# Fitting a minibinder to a tetratricopeptide repeat protein

A lone tryptophan stands out in this site on a Streptomyces tetratricopeptide repeat protein, amid a largely helical surface of polar, charged and greasy side chains.

The target sequence: EFTDLLHDQLRILGPDHPDTLTTRNNIACRRGEAGDATAAVQALTDLLHDQLQVLGPDHRTTLSTRYNIAYWRGQAGDAARAVQAFTDLLPDQLRILGPDHPDTLSTRYNLASSRAEAGDAAGAVQALADLSDHMTRLLGFDHPNVQRVRRSLNHWQKQAQNFG

The starting minibinder, 89 residues long: RRRLDLDDLDEDDVDFIVDRFFDPYGEDGRFNLRGLFGIKNYRGYASIRSRFGIEDEDDPDLYRIWELASFAPDREDFRRLLREEIRRR

Backbone model:
Amino acid sequence: EFTDLLHDQLRILGPDHPDTLTTRNNIACRRGEAGDATAAVQALTDLLHDQLQVLGPDHRTTLSTRYNIAYWRGQAGDAARAVQAFTDLLPDQLRILGPDHPDTLSTRYNLASSRAEAGDAAGAVQALADLSDHMTRLLGFDHPNVQRVRRSLNHWQKQAQNFG
Amino acid sequence: RRRLDLDDLDEDDVDFIVDRFFDPYGEDGRFNLRGLFGIKNYRGYASIRSRFGIEDEDDPDLYRIWELASFAPDREDFRRLLREEIRRR
Repeated sequence: EFTDLLHDQLRILGPDHPDTLTTRNNIACRRGEAGDATAAVQALTDLLHDQLQVLGPDHRTTLSTRYNIAYWRGQAGDAARAVQAFTDLLPDQLRILGPDHPDTLSTRYNLASSRAEAGDAAGAVQALADLSDHMTRLLGFDHPNVQRVRRSLNHWQKQAQNFG
Repeated sequence: RRRLDLDDLDEDDVDFIVDRFFDPYGEDGRFNLRGLFGIKNYRGYASIRSRFGIEDEDDPDLYRIWELASFAPDREDFRRLLREEIRRR
């Protein structure tokens, strides 16, 4: 169980060890998967504070924790805060990871989806169209992730046209 | 410092790596929150470092494996992508 593992890691490795930090991420995400997105956000926010001190703001796992916080905010129904968090993260991912990195693409997708949920379907449509074109060049039209982006694009295109 | 060397991986190594991201019998094998657009997790990180004796926490081949797993929609696609990456080396 993750809780027993964390206890041993804290005792043997210490609170700042990368494996200890990784286990805290996994426990937090497990809480979100079990339906408690608010608990996930709280635990990941605590983890982020420690990661900023131990690893710095540009470390890949620090960026991943910022992504996970934004993700769970969206799952908790807080589309506006998810939009803000993904918007703040994306320039850092572009600078550090590049435009083709899966985490950057993930942020572009979830930012667009969160914008649509917050009421900006037209903005989401534009972002998803651009993402679809980019991912098609990178992965090919038949790739399942490209098809998932295209299904989301079609969905929000219908919503934007209806204004209803 | 020790590094992961993709060139040296055999089929048992491939199976081990694939199972760390897509364990077909464990809770961690689910696709619901693991695909490209889901949560970012590190479930296989420590196990892979331990199995291959990797001391460099920023090992570029380990990060490449994470990238391939992120793009893979399922276990068999990840296996294929990993084998292709190994052949390129």

Every structure and effect on binding here comes from computation, with nothing measured at the bench. Each round mutates the parent, the best binder so far. Residues belong to the binder unless marked as the target's.

## The central loop and its flanking helices

K40 forms a salt bridge with target D103, and Y42 hydrogen-bonds to target S64. Might K40D/Y42F bind more poorly? Yes, far poorer binding is expected, with no reliable placement on the target. Aspartate may repel target D103, and phenylalanine lacks the bonding hydroxyl, but their effects cannot be separated.

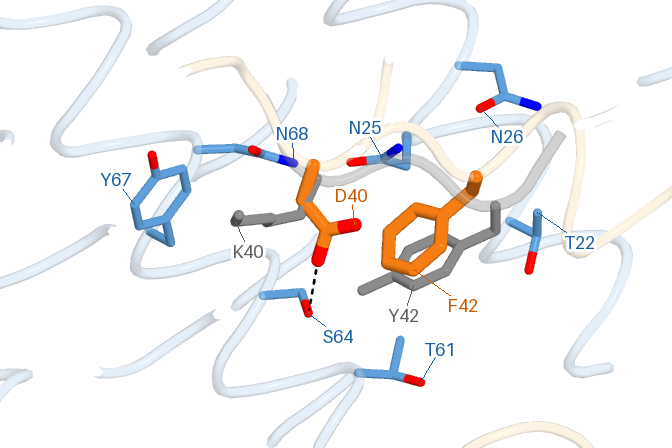
K40D/Y42F, with old side chains gray, new ones orange, and target residues including N25, S64 and Y67 blue. Each close-up shows one of several predicted models, with close polar atoms joined by dashes; some don't hold up in repeat predictions, and the text doesn't count them.

K40 also hydrogen-bonds to target S106, while F71, on helix 3, rests against target P102, L105 and L139. Weaker or stronger with K40R/F71V? Much weaker, by prediction, and the docking is uncertain. Arginine keeps the charge but changes the shape, and valine may be too short for that greasy patch.

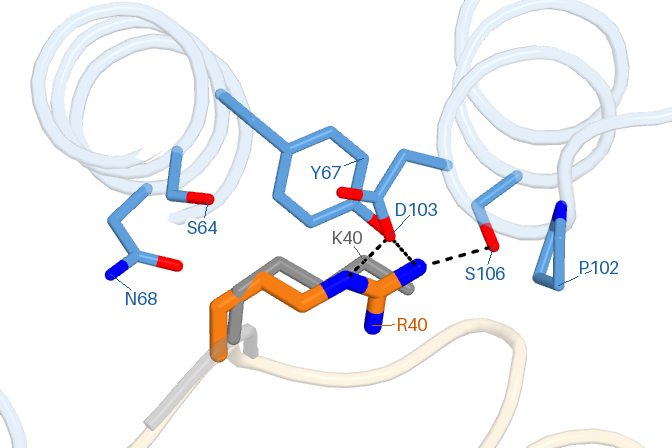
K40R beside target Y67, D103 and S106.

The loop's F37 nestles among target Y109, M135, R148 and V149. Does changing both phenylalanines, with F37L/F71Y, push affinity up or down? Predicted affinity goes sharply down. No clear binding arrangement emerges; the missing ring, the added hydroxyl or both could spoil the packing.

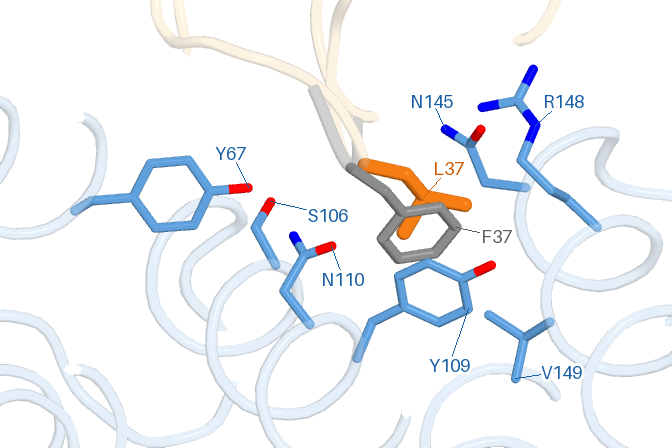
F37L among target Y109, R148 and V149.

Y42 lies against target T22, N25, T61 and S64, while A46, on helix 2, grazes target D19. Is Y42R/A46S beneficial? No, it appears inconsequential in the model. Both new residues make only glancing contact, and E57 gains a hydrogen bond to target T61, perhaps offsetting the lost tyrosine.

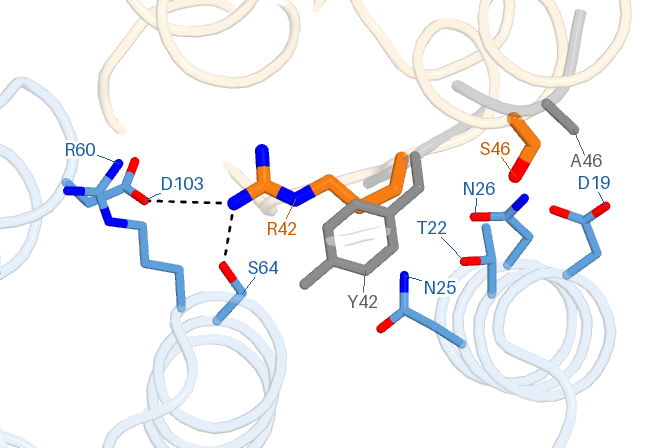
Y42R/A46S near target D19, T22 and S64.

L33 leans on target E33, and F71 covers the patch around target L105. Which binds more strongly, L33A/F71A or the parent? The parent, by a wide computed margin. The variant has no dependable docked position, plausibly because two alanines remove too much nonpolar surface.

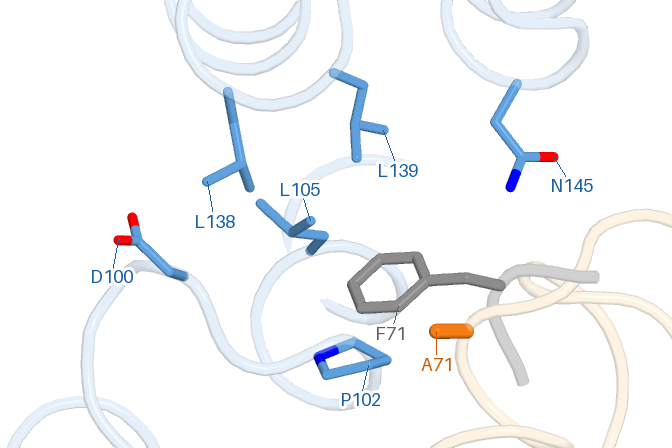
F71A opposite target P102, L105 and L139.

## Along the central loop

L36 touches target P102 and N145, near K40's salt bridge. Does L36Q/K40R make the binder stickier? No, it is predicted to be far less sticky. Its contacts are unresolved, but a polar amide replacing leucine or a bulkier charged tip could disturb the loop.

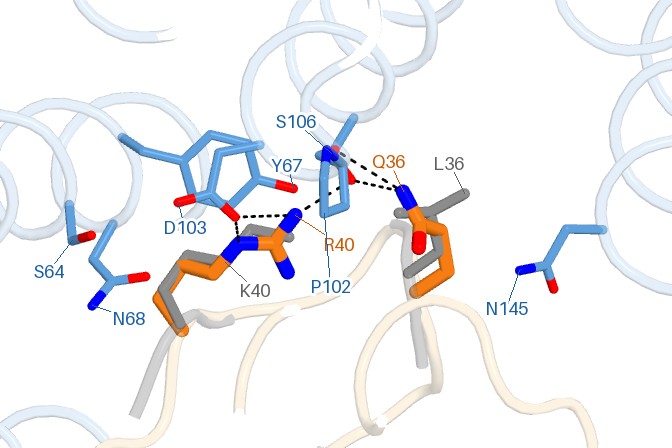
L36Q/K40R with target P102, D103 and N145.

L36I/K40M branches the side chain beside target P102 differently and removes the charge facing target D103. Should we expect poorer binding? Yes, much poorer, with no convincing modelled complex. Either branching nearer the backbone or losing the salt bridge might be responsible; this pair alone cannot say.

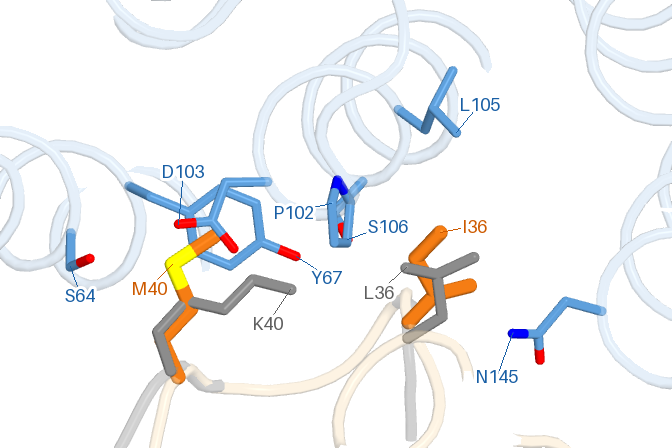
L36I/K40M with target P102, D103 and S106.

G38 hydrogen-bonds through its backbone to target Y67. Is the binder weaker or stronger with G38M? Weaker, the prediction says, and its placement becomes doubtful. The loop may need glycine's backbone freedom, or lack room for a side chain.

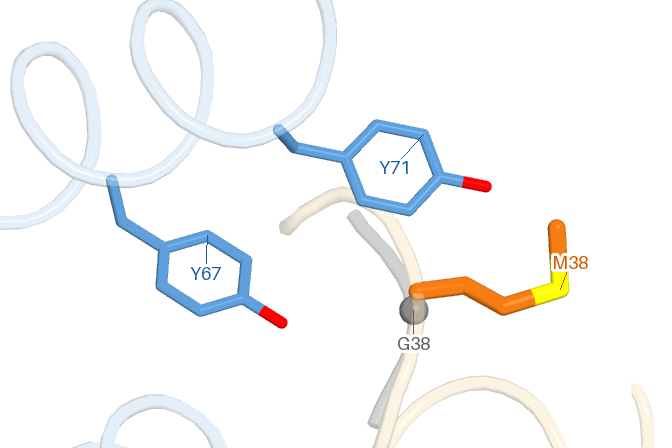
G38M beside target Y67 and Y71.

F37Y/Y42R adds a hydroxyl to the ring against target M135 and replaces the tyrosine bonded to target S64. Would you say affinity goes up or down? Far down, as computed, leaving no trustworthy contacts. Since Y42R is tolerated alongside A46S, suspicion falls on F37Y.

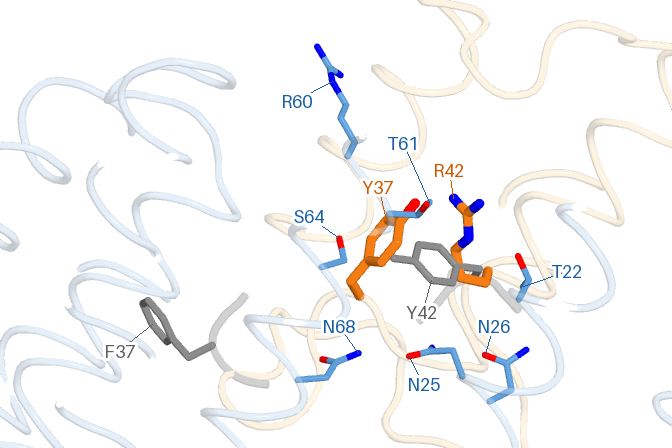
F37Y/Y42R laid onto the parent's pose, with target T22, N25 and S64.

K40 runs along target Y67 and bonds to target D103 and S106. Can K40M alone be regarded as beneficial? Yes, predicted binding improves, and this becomes the parent. Methionine keeps the backbone hydrogen bonds to target N25 and N68 and fits against target S64, Y67 and D103. A slender, flexible chain apparently matters more than charge, which also implicates L36I in the earlier pair.

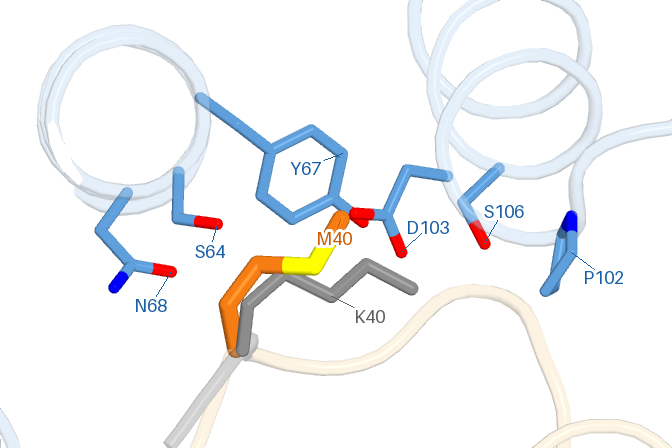
K40M among target S64, Y67 and D103.

F37Y/M40N alters that methionine and the ring against target Y109 and M135. How does it rank against the new parent? The parent is predicted to bind far more strongly. The variant cannot be placed reliably; both mutations add polarity where nonpolar packing seems preferred.

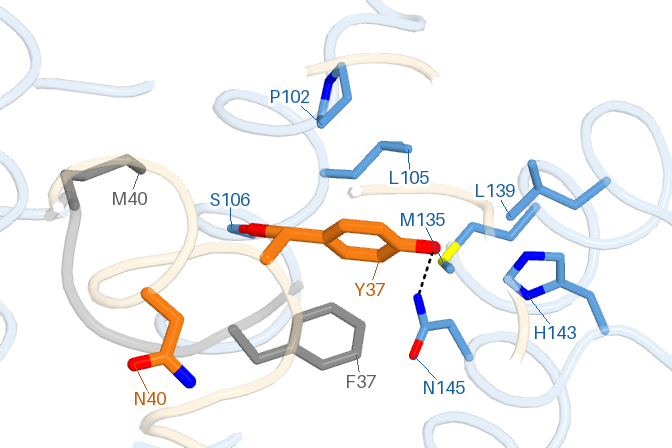
F37Y/M40N with target S106, M135 and N145.

## The helices and neighbouring loops

A46 touches target D19, and Y63, on helix 3, lies against target R60. Does A46Q/Y63D make the binder stickier? Yes, stickier in the model, and both mutations carry forward. Q46 hydrogen-bonds to target T23 and the backbone of target D19. D63 forms a salt bridge with target R60 and a hydrogen bond with target H101. Both plausibly help by giving polar groups matching partners.

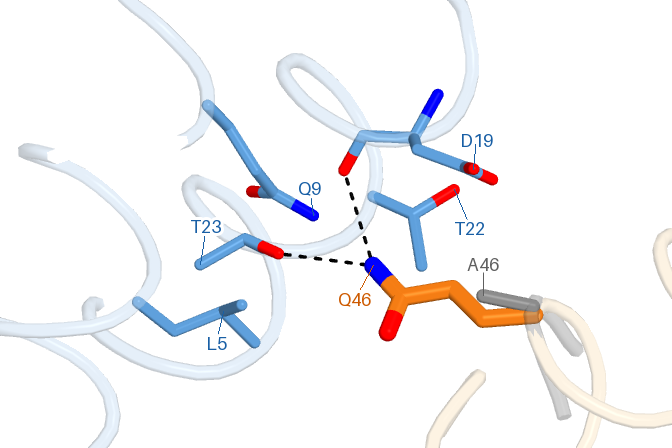
A46Q near target D19, T22 and T23.

I39 contacts target C29, E33, Y71 and the tryptophan, W72, while P73 meets target P144. Might I39P/P73R bind more poorly? No, it is expected to bind better, and it becomes the parent. P39 retains target Y71 and W72, R73 adds target H143, and Q46 shifts its hydrogen bonding to target Q9. Proline may stiffen the loop while arginine extends the interface, though neither is tested alone.

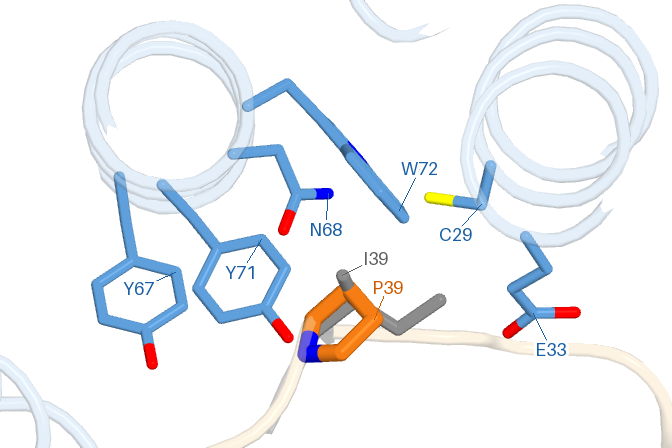
I39P beside target Y71 and W72.

Y42 hydrogen-bonds to target S64, the loop residue E57 does so to target T61, and S47 has no lasting partner. Weaker or stronger with Y42L/S47A/E57L? Stronger, by prediction, so all three stay. Both leucines touch target T61, and L42 keeps a backbone bond to target N26. A47 still lacks steady contact, while Y45 gains a hydrogen bond to target R60. Nonpolar packing or alanine's preference for helices could explain the gain.

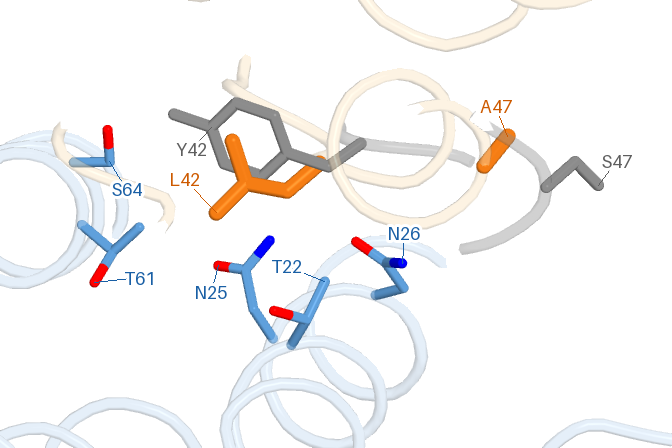
Y42L/S47A with target N25, N26 and T61.

S50, on helix 2, makes no consistent contact with the target. Does S50R move affinity up or down? Down, according to the calculation. R50 only brushes target D19, and Y45 loses its bond to target R60, which may account for the decline.

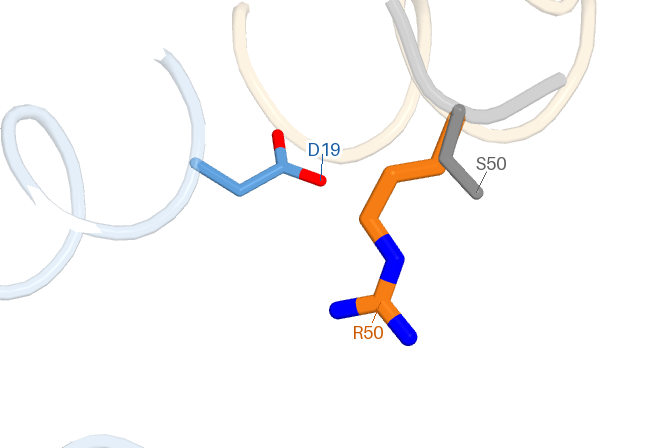
S50R near target D19.

Y45L/S50R pairs that mutation with replacing the tyrosine bonded to target R60. Is the combination beneficial? No, predicted binding is about the same, and the parent stays. R50 now forms a salt bridge with target D19, while L45 scarcely reaches target R60. The new interaction may simply balance the lost one.

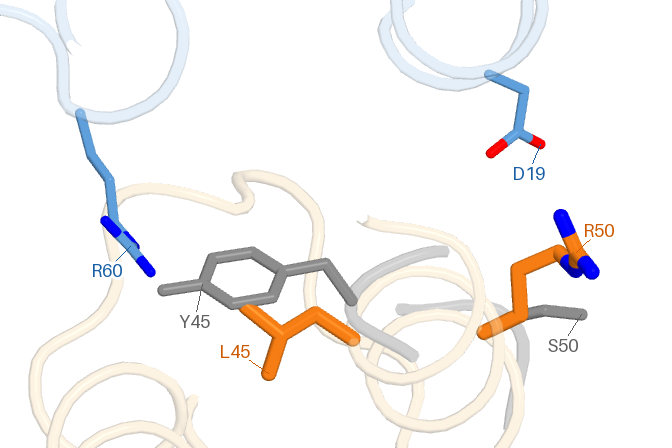
Y45L/S50R with target D19 and R60.

## The aromatic contacts

F37 sits against target M135 and V149, its backbone bonded to target Y67, S106 and N110, while F71 covers target L105. Which binds more strongly, F37Y/F71Y or the parent? The parent, by a large predicted margin. Y37 hydrogen-bonds to target R148 but loses all those contacts. Y71 bonds to the backbone of target D100 and leaves target L105. The hydroxyls seem to win polar partners at the cost of a snug fit.

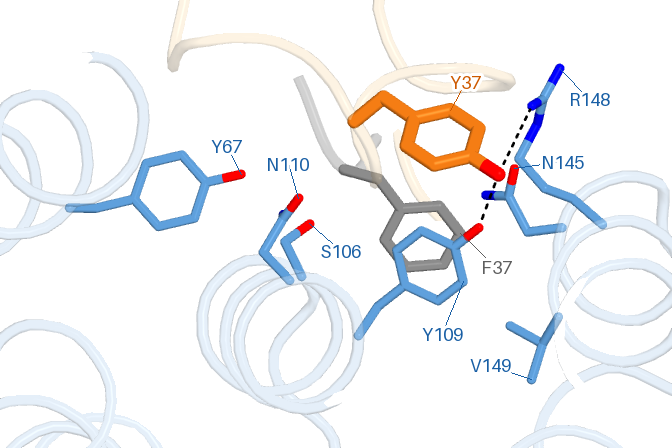
F37Y among target Y109, R148 and V149.

## What this target wants

The best design carries I39P/M40 in its central loop, the latter from K40M, together with Y42L/A46Q/S47A/E57L/Y63D/P73R, and is predicted to bind far better than the start.

Its sequence: RRRLDLDDLDEDDVDFIVDRFFDPYGEDGRFNLRGLFGPMNLRGYQAIRSRFGIEDLDDPDLDRIWELASFARDREDFRRLLREEIRRR

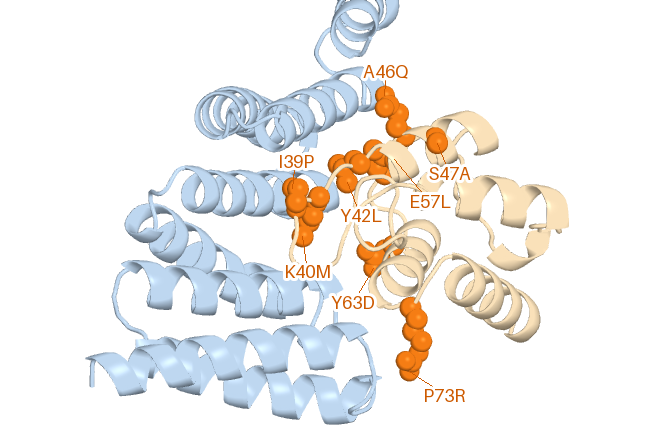
The final complex, target pale blue and binder pale orange, with side chains changed from the start as orange spheres.

The predictions favor a central loop that hydrogen-bonds through its backbone and packs with nonpolar side chains: leucine at 36, phenylalanine at 37, glycine at 38, proline at 39 against target W72, and methionine at 40. F71 supplies another unadorned ring for the patch around target L105. Position 42 is more forgiving, with leucine in the best design.

Around that core, they favor glutamine at 46, leucine at 57, an acid at 63 facing target R60, and arginine at 73, although each arrives with other mutations.

They argue against bulk at 38, isoleucine at 36, and S50R on its own. Every variant that shrinks F37 or F71, or adds a hydroxyl to either, fares far worse. Those mutations are only tried in pairs, but keeping both phenylalanines is the best-supported choice.